The starting design was a 74-residue helical minibinder that laid its second and third helices against a response regulator receiver domain-containing protein from Rhodobacterales.

Target: MKALIVEDDPHLSFTWKETLEDTGFECFCVSSTKEATACALRARYDLYVLDLFVEDGNTVSLSDWIAIRHPGASILMVTGSGMFAQGDHTQVASGVSWLLRKPINVSDLAAVAEYLAGRSGREVSQHPA

Starting binder: QAERFMKLIEKLAKEFGYGSEEIKKFVRAQIERIERFYEEYKKGGLSKKEFEKWFEFYQNSAERLFENLKELAQ

The two are predicted to dock like this:
């Protein structure tokens, strides 16, 4: 399974990449909405991990577009404190599968990613944790 | 401000070929979001400051996406 990580903080990007690789994803990291748009045009990823704010703006419209272009993909949005109510990802964008608030607990990141990957393969196994 | 944003979105959609299903769906989603936020403002569910903050937030995001798509299409 492939994941695209959109995060301009290299320490967070590395931590998220390591965490998701341990979960079984092949991870690709970019730091801008422009780079992320280019990646989503050229390839399909099973999981998109989007920091809400990156160096060239916010990722809300990018997430809307990804959901339309790649309707089978899962979108995990990550946001700083105080912007959105917990679990209210429908206010951010209708295509966002899950919202996590910074600071990210790496075990929560791994658990959510694994859950979202299980949704992709749910017709194969019905062992919800 | 909302009317200018909708005109910008419609103009950009025409530039990319308004018949594209992906662009049409995206434009529709943006219009529905702005209409929902405007209704909440009219009902008093959002302050004027909150509405303007969310409008600017979404406007900036949509403009960035279209600029990126336009540049990458070349």
């Amino acid at each position: 399974m492939k994941a695209l990580i959109v995060e301009d903080d290299p320490h967070l990007s590395f931590t998220w990449k390591e965490t998701l690789e341990d979960t079984g994803f092949e991870c690709f990291c970019v730091s801008s909405t422009k780079e992320a748009t280019a990646c989503a045009l050229r390839a399909r990823y099973d999981l998109y991990v989007l920091d809400l704010f990156v160096e060239d703006g916010n990722t809300v419209s990018l997430s809307d577009w990804i959901a339309i272009r790649h309707p089978g993909a899962s979108i995990l949005m990550v946001t700083g404190s105080g912007m959105f109510a917990q679990g209210d990802h429908t206010q951010v964008a209708s295509g966002v599968s899950w919202l996590l608030r910074k600071p990210i607990n790496v075990s929560d990141l791994a658990a959510v990613a694994e859950y979202l990957a299980g949704r992709s393969g749910r017709e194969v196994s019905q062992h919800p944790a | 401000q909302a009317e200018r944003f909708m005109k910008l979105i419609e103009k950009l959609a025409k530039e990319f070929g308004y018949g594209s299903e992906e662009i049409k769906k995206f434009v529709r989603a943006q219009i529905e979001r702005i209409e929902r936020f405007y209704e909440e403002y009219k009902k008093g569910g959002l302050s004027k400051k909150e509405f303007e903050k969310w409008f600017e937030f979404y406007q900036n995001s949509a403009e960035r996406l279209f600029e990126n798509l336009k540049e990458l299409a070349q």

Helix 2 covered the target helix carrying Asp64, Trp65 and Arg69. Helix 3 ran from a hydrophobic patch at target Phe53, Met83 and Phe84, past the Asn58 loop, to Thr37 and Leu41. All structures and outcomes here were predicted by a model, and none was measured. Mutations name binder residues, their contact partners are the target's, and "the parent" means the best design at that point.

The first mutant was Glu22→Lys/Arg33→Asn/Ser61→Asp. Glu22 and Arg33 had formed salt bridges with target Arg69 and Asp64, while binder Ser61 hydrogen-bonded to the backbone of target Asn58, Val60 and Ser61. The modelled complex appeared far less stable than the parent's. No reliable pose emerged, plausibly because both charge pairs were broken and a carboxylate crowded the loop.

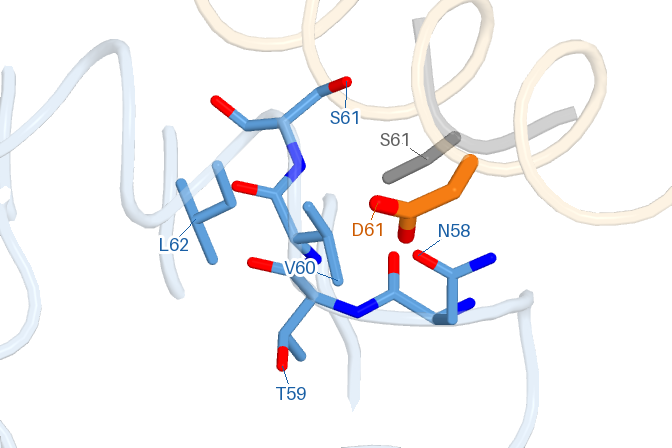
Ser61→Asp laid onto the parent's pose near target Asn58, Val60 and Ser61, with the old side chain gray, the new one orange and target residues blue. Here and below, any dashes link polar atoms that lie close in one sampled model; some don't hold up in repeat predictions, and the text doesn't count them.

Phe26→Leu/Phe57→Pro/Arg64→Met changed residues touching target Trp65, the hydrophobic patch and the Asp56 backbone, respectively. In silico, affinity fell sharply. Pro57 kept a backbone bond to Asn58 but lost the packing, and proline probably also strained helix 3.

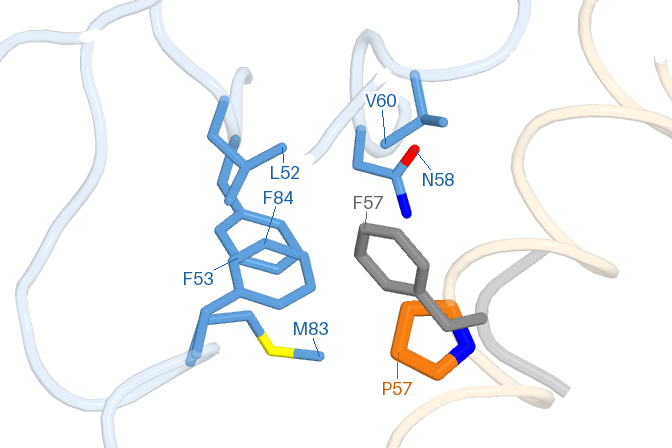
Phe57→Pro beside target Phe53, Asn58, Met83 and Phe84.

Lys25→Asn/Phe57→Ile/Ser61→Ala altered the contacts with target Ile68, the patch and the Asn58 loop. With these changes, the predicted complex weakened. Asn25 still reached Ile68, but Ile57 and Ala61 only grazed the target. Isoleucine's branched shape may have fitted poorly, and alanine has no hydroxyl to offer the loop.

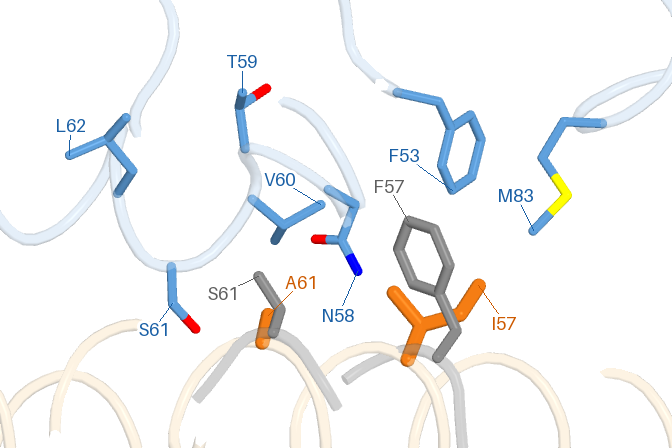
Phe57→Ile/Ser61→Ala near target Phe53, Asn58, Val60 and Ser61.

Glu22→Tyr/Ser61→Leu replaced the partner of target Arg69 and the loop-binding serine. This binder was a much weaker predicted hit than the parent. It could not be placed with confidence, and leucine was probably too bulky for the serine's polar site.

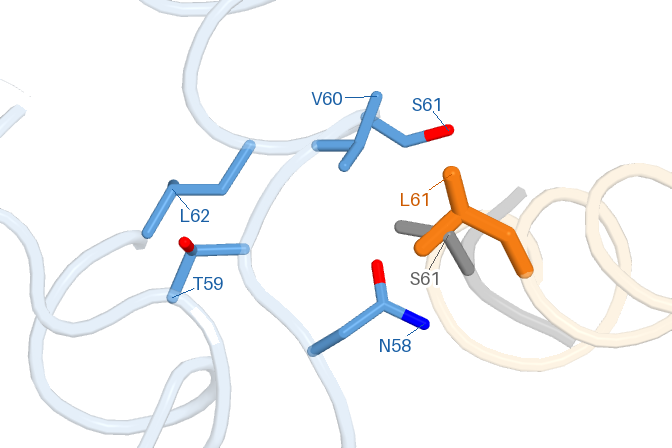
Ser61→Leu beside target Asn58 through Leu62.

Arg33→Ala/Arg64→Tyr exchanged the arginines that had engaged target Asp64 and the Asp56 backbone. Introducing the pair greatly lowered computed affinity. The pose was uncertain, perhaps because these acidic sites lost their positive neighbours.

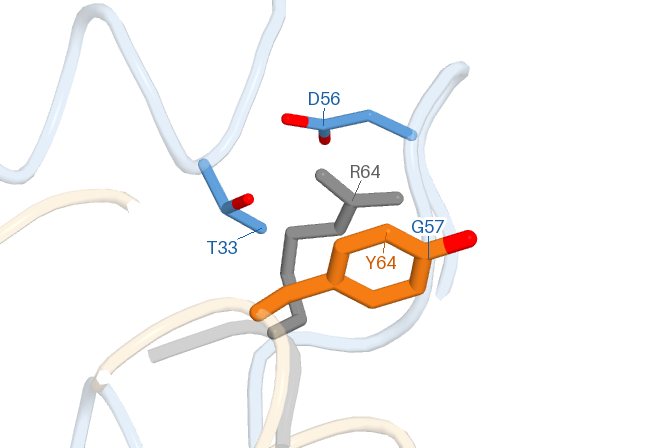
Arg64→Tyr near target Thr33, Asp56 and Gly57.

Glu22→Leu/Phe26→Tyr/Phe57→Gln/Arg64→Asn involved contacts with target Arg69, Trp65, the patch and Asp56. It weakened predicted binding severely. Tyr26 and Asn64 found hydrogen bonds to target Ser61 and Thr33, but the Arg69 salt bridge vanished and polar Gln57 only brushed the patch, losses that likely outweighed the gains.

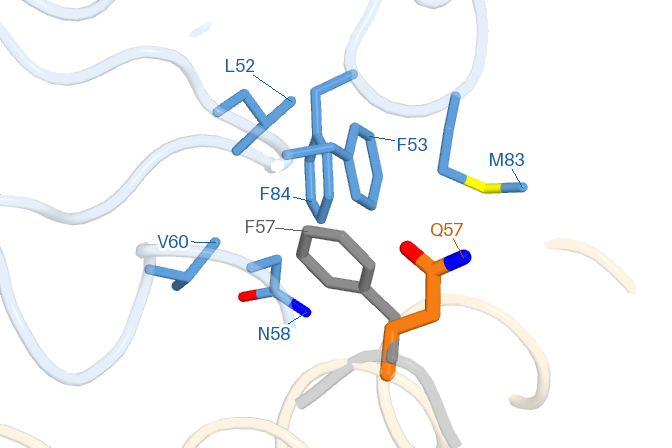
Phe57→Gln beside target Phe53, Met83 and Phe84.

In Ala29→Lys/Ile34→Gly/Trp54→Ile, only the tryptophan had made steady contact, with target Met83 and Phe84. The modelled complex appeared more stable, and this mutant became the parent. Lys29 lay against target Asp64, where positive charge may have helped. Neither Gly34 nor Ile54 touched the target consistently, so the contacts left their roles unexplained.

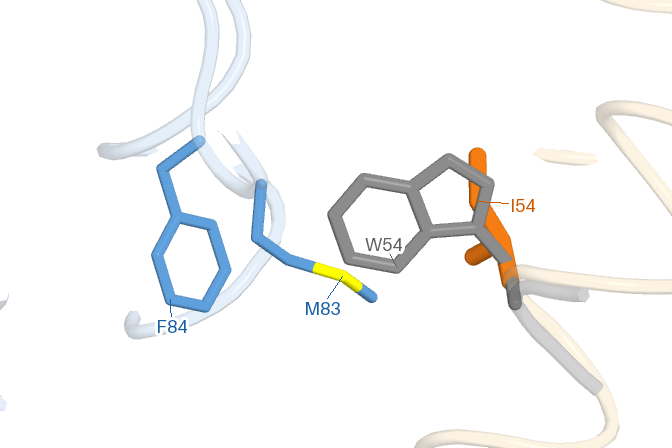
Trp54→Ile beside target Met83 and Phe84.

Tyr58→Met/Arg64→Tyr/Glu71→Trp/Leu72→Ile ran along helix 3. Tyr58 had touched target Val60 and Val92, Arg64 had bonded to Asp56, Glu71 had paired with Lys34, and Leu72 had rested on Thr37, Ala38 and Leu41. In silico, affinity dropped steeply. With no dependable pose, losing the Lys34 salt bridge was just one possible cause.

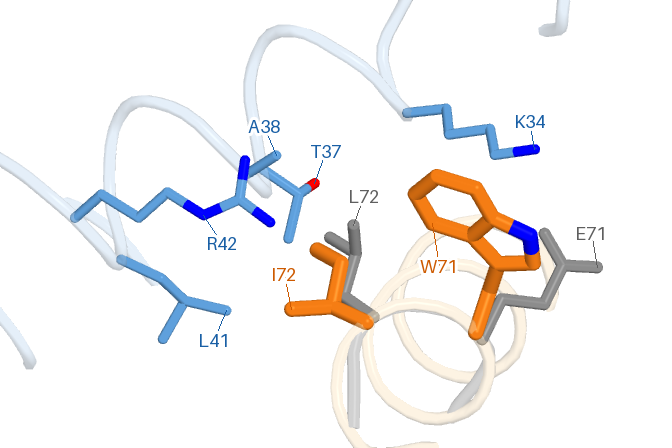
Glu71→Trp/Leu72→Ile near target Lys34, Thr37, Ala38 and Leu41.

Gln30→Arg/Tyr58→Leu/Leu72→Phe changed a hydrogen-bond partner of target Asp64 and the side chains on Val60 and Leu41. The predicted complex weakened greatly as a result. Its geometry was unresolved, though phenylalanine may have been too large for the leucine's site.

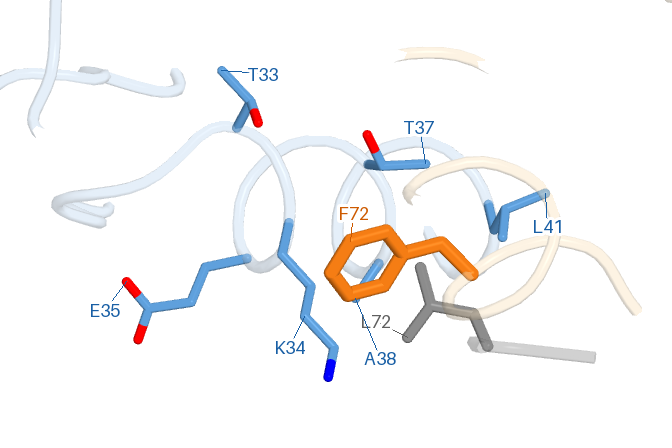
Leu72→Phe laid onto the parent's pose near target Thr37, Ala38 and Leu41.

Phe57→Leu/Leu65→Gln replaced the ring on the patch and a leucine lying against target Ser61, Leu62 and Trp65. It improved predicted binding and was carried forward. Leu57 preserved the patch contacts, while Gln65 kept its packing and added a hydrogen bond to target Thr37. Binder Glu22 and Gln30 also gained bonds to target Trp65 and Ser61. The likely benefit was extra polar pairing with the patch still covered.

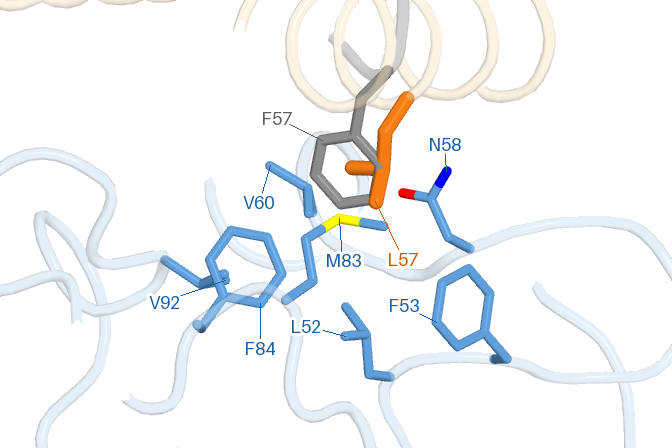
Phe57→Leu among target Phe53, Val60, Met83 and Phe84.

Leu46→Tyr/Tyr58→Trp enlarged a loop residue without steady contacts and the tyrosine on target Val60. The binder was a weaker predicted hit than the parent. Tyr46 scarcely reached Gln91, and Trp58 left Val60 to skim target Ser61, suggesting the larger ring did not fit.

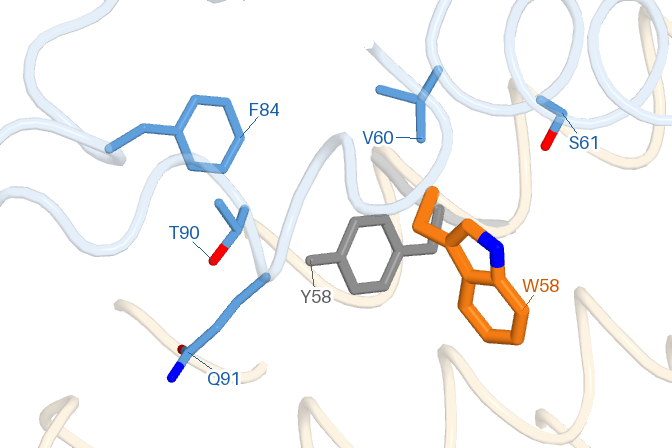
Tyr58→Trp near target Val60, Ser61 and Gln91.

Gln30→Met/Leu57→Pro/Leu72→Ile involved hydrogen bonds to target Ser61 and Asp64, plus packing on the patch and around Leu41. Introducing it lowered computed affinity substantially. Met30 lost those bonds and Pro57 again abandoned the patch. Ile72 kept most of its contacts, making it the less likely cause.

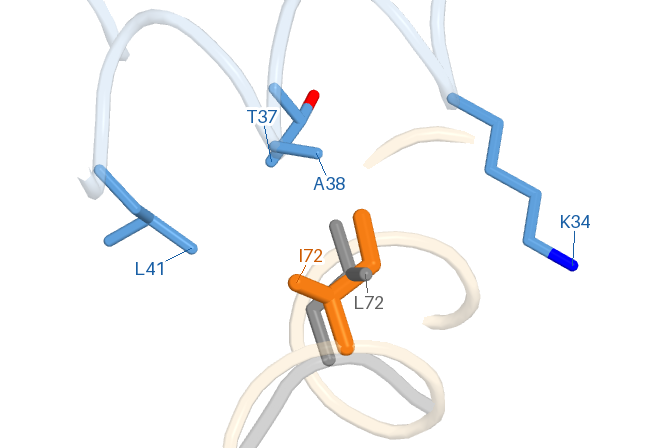
Leu72→Ile beside target Lys34, Thr37, Ala38 and Leu41.

Glu22→Tyr/Gln30→Asn/Ser61→Met/Asn68→Glu swapped polar partners of target Arg69, Asp64, Asn58 and Thr33. It weakened predicted binding drastically. No convincing pose remained, consistent with these sites needing particular side-chain lengths and charges.

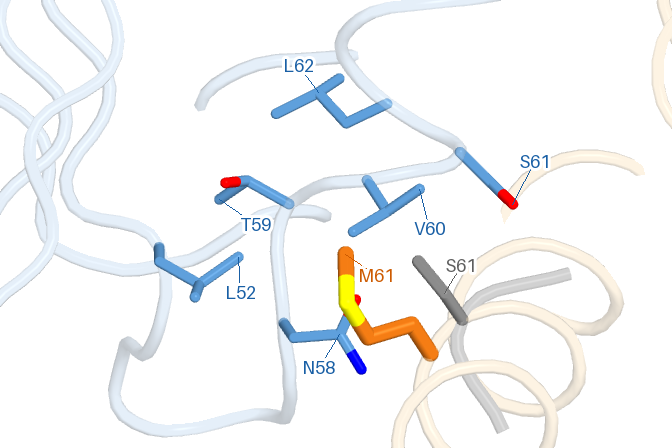
Ser61→Met laid onto the parent's pose near target Asn58 through Leu62.

Lys53→Val/Arg64→Asn/Leu72→Tyr changed residues resting on target Met83, Asp56 and the helix from Lys34 to Leu41. Owing to these changes, the modelled complex weakened. Asn64 bonded to Thr33 and the Asp56 backbone, but Val53 lost contact and Tyr72 kept only Ala38 and Leu41, so reduced packing probably dominated.

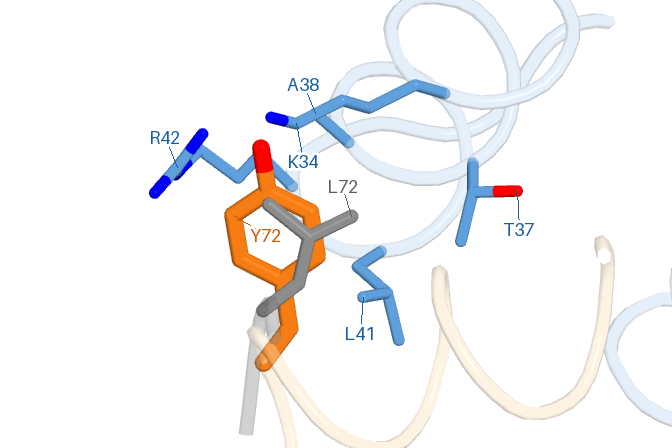
Leu72→Tyr near target Lys34, Thr37, Ala38 and Leu41.

Leu57→Glu/Arg64→Asn/Gln65→Leu altered contacts with the patch and with target Asp56 and Thr37. The predicted complex appeared far less stable than the parent's. Glu57 bonded to Asn58 but put a charge against Met83 and Phe84, probably at a high desolvation cost. The hydrogen bonds gained with Phe57→Leu/Leu65→Gln also disappeared.

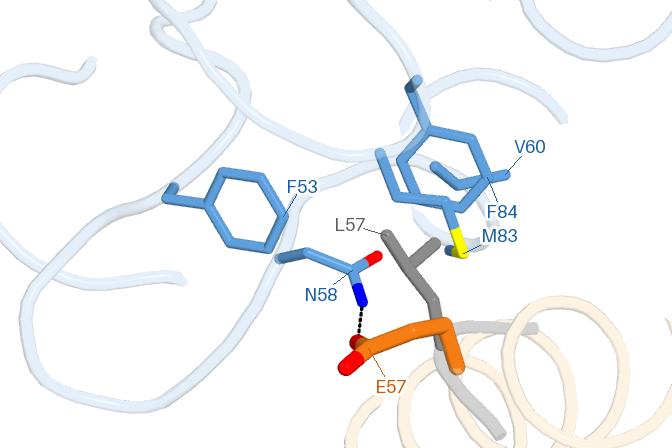
Leu57→Glu beside target Asn58, Met83 and Phe84.

In Glu22→Ser/Glu40→Ala/Ile54→Val, Glu22 had held target Trp65 and Arg69, Glu40 had grazed Thr90, and Ile54 had by then settled on Met83 and Phe84. In silico, affinity declined. Ser22 lost both partners and Val54 kept only Met83, so the shorter side chains apparently lacked reach.

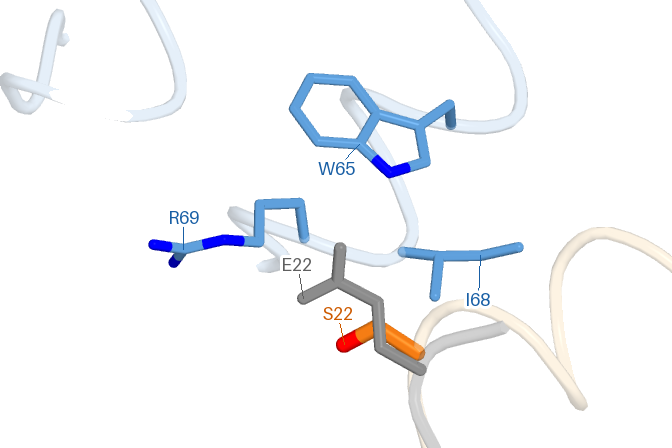
Glu22→Ser near target Trp65, Ile68 and Arg69.

Glu40→Asp/Leu46→Tyr/Glu71→Arg changed two peripheral residues and the glutamate paired with target Lys34. The computed complex weakened markedly. No trustworthy pose was found, but repulsion between Arg71 and Lys34 was a plausible cause.

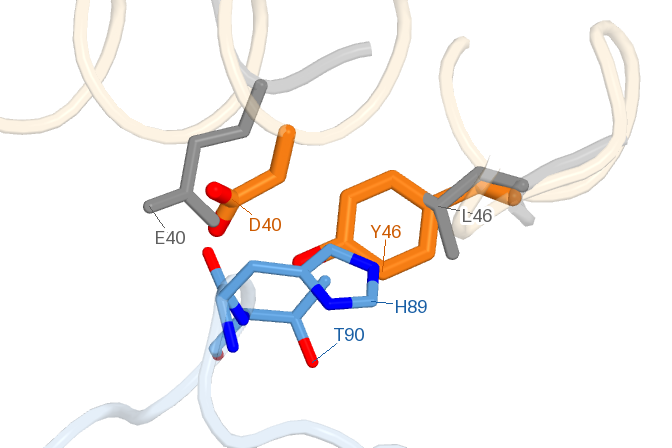
Glu40→Asp/Leu46→Tyr laid onto the parent's pose near target His89 and Thr90.

In Phe37→Leu/Glu50→Gln/Lys53→Arg/Ala62→Leu, the first two residues had lacked steady contacts, Lys53 had touched target Met83, and Ala62's backbone had bonded to target Ser61. This binder was a stronger predicted hit and became the parent. Arg53 formed a salt bridge with Asp88, Leu37 met Gln91, and binder Leu62 kept the backbone bond. Gln50 brushed Asp88, so better charge matching there may have contributed.

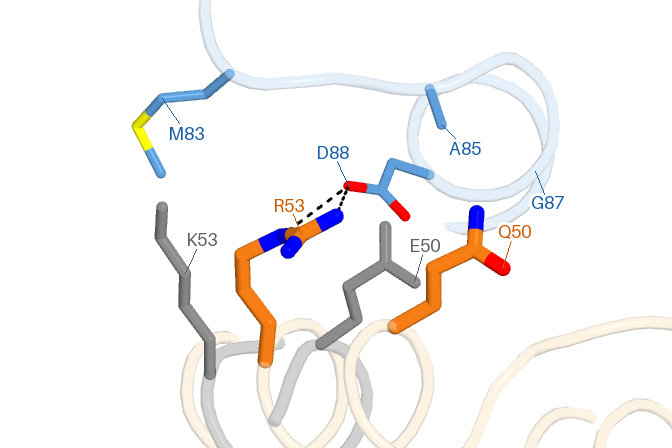
Glu50→Gln/Lys53→Arg near target Met83, Ala85, Gly87 and Asp88.

Arg28→Ala/Ile54→Leu/Arg64→Gln changed a residue with no steady partner, the isoleucine now on target Asp88 and Gln91, and the arginine on Asp56. Introducing it lowered predicted affinity. Gln64 still touched Asp56, but Leu54 shifted to Met83 and binder Leu37 lost Gln91, which probably loosened that edge.

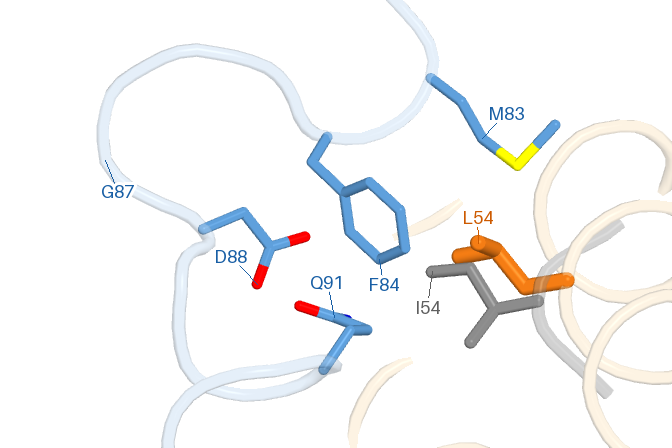
Ile54→Leu near target Met83, Asp88 and Gln91.

The best design overall carried Ala29→Lys/Ile34→Gly/Trp54→Ile, Phe57→Leu/Leu65→Gln and Phe37→Leu/Glu50→Gln/Lys53→Arg/Ala62→Leu. It was predicted to bind far better than the start, with a confidently modelled interface.

Final binder: QAERFMKLIEKLAKEFGYGSEEIKKFVRKQIERGERLYEEYKKGGLSKKQFERIFELYQNSLERQFENLKELAQ

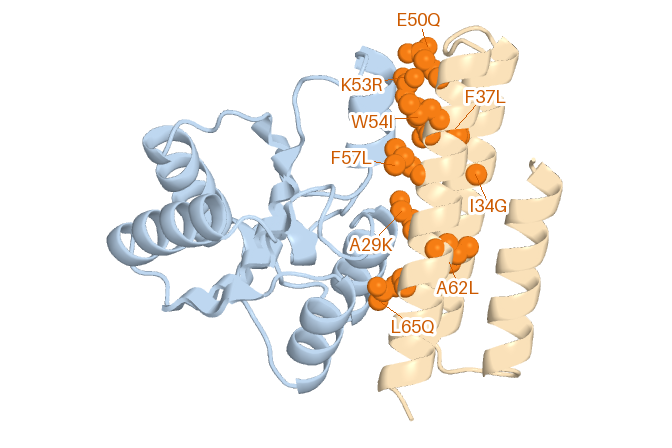
The final complex, with the target pale blue, the binder pale orange and side chains that differ from the start as orange spheres.

Because mutations always came in groups, the preferences at single positions are inferences. At the centre, the predictions favored leucine or phenylalanine at binder position 57 on the hydrophobic patch, Tyr58 on target Val60, and a small hydrogen-bonding serine at 61 against the Asn58 loop. Around these they favored matched charges: binder Glu22 with target Arg69, Arg33 and Lys29 at Asp64, Arg53 with Asp88, Arg64 beside Asp56, and Glu71 with Lys34. The amides of binder Gln30, Gln65 and Asn68 supplied hydrogen bonds, while Phe26, Leu37, Ile54 and Leu72 supplied packing. The predictions disfavored designs with proline, isoleucine or a polar residue at 57, any tested replacement of binder Ser61, larger rings at 58 or 72, or broken salt bridges.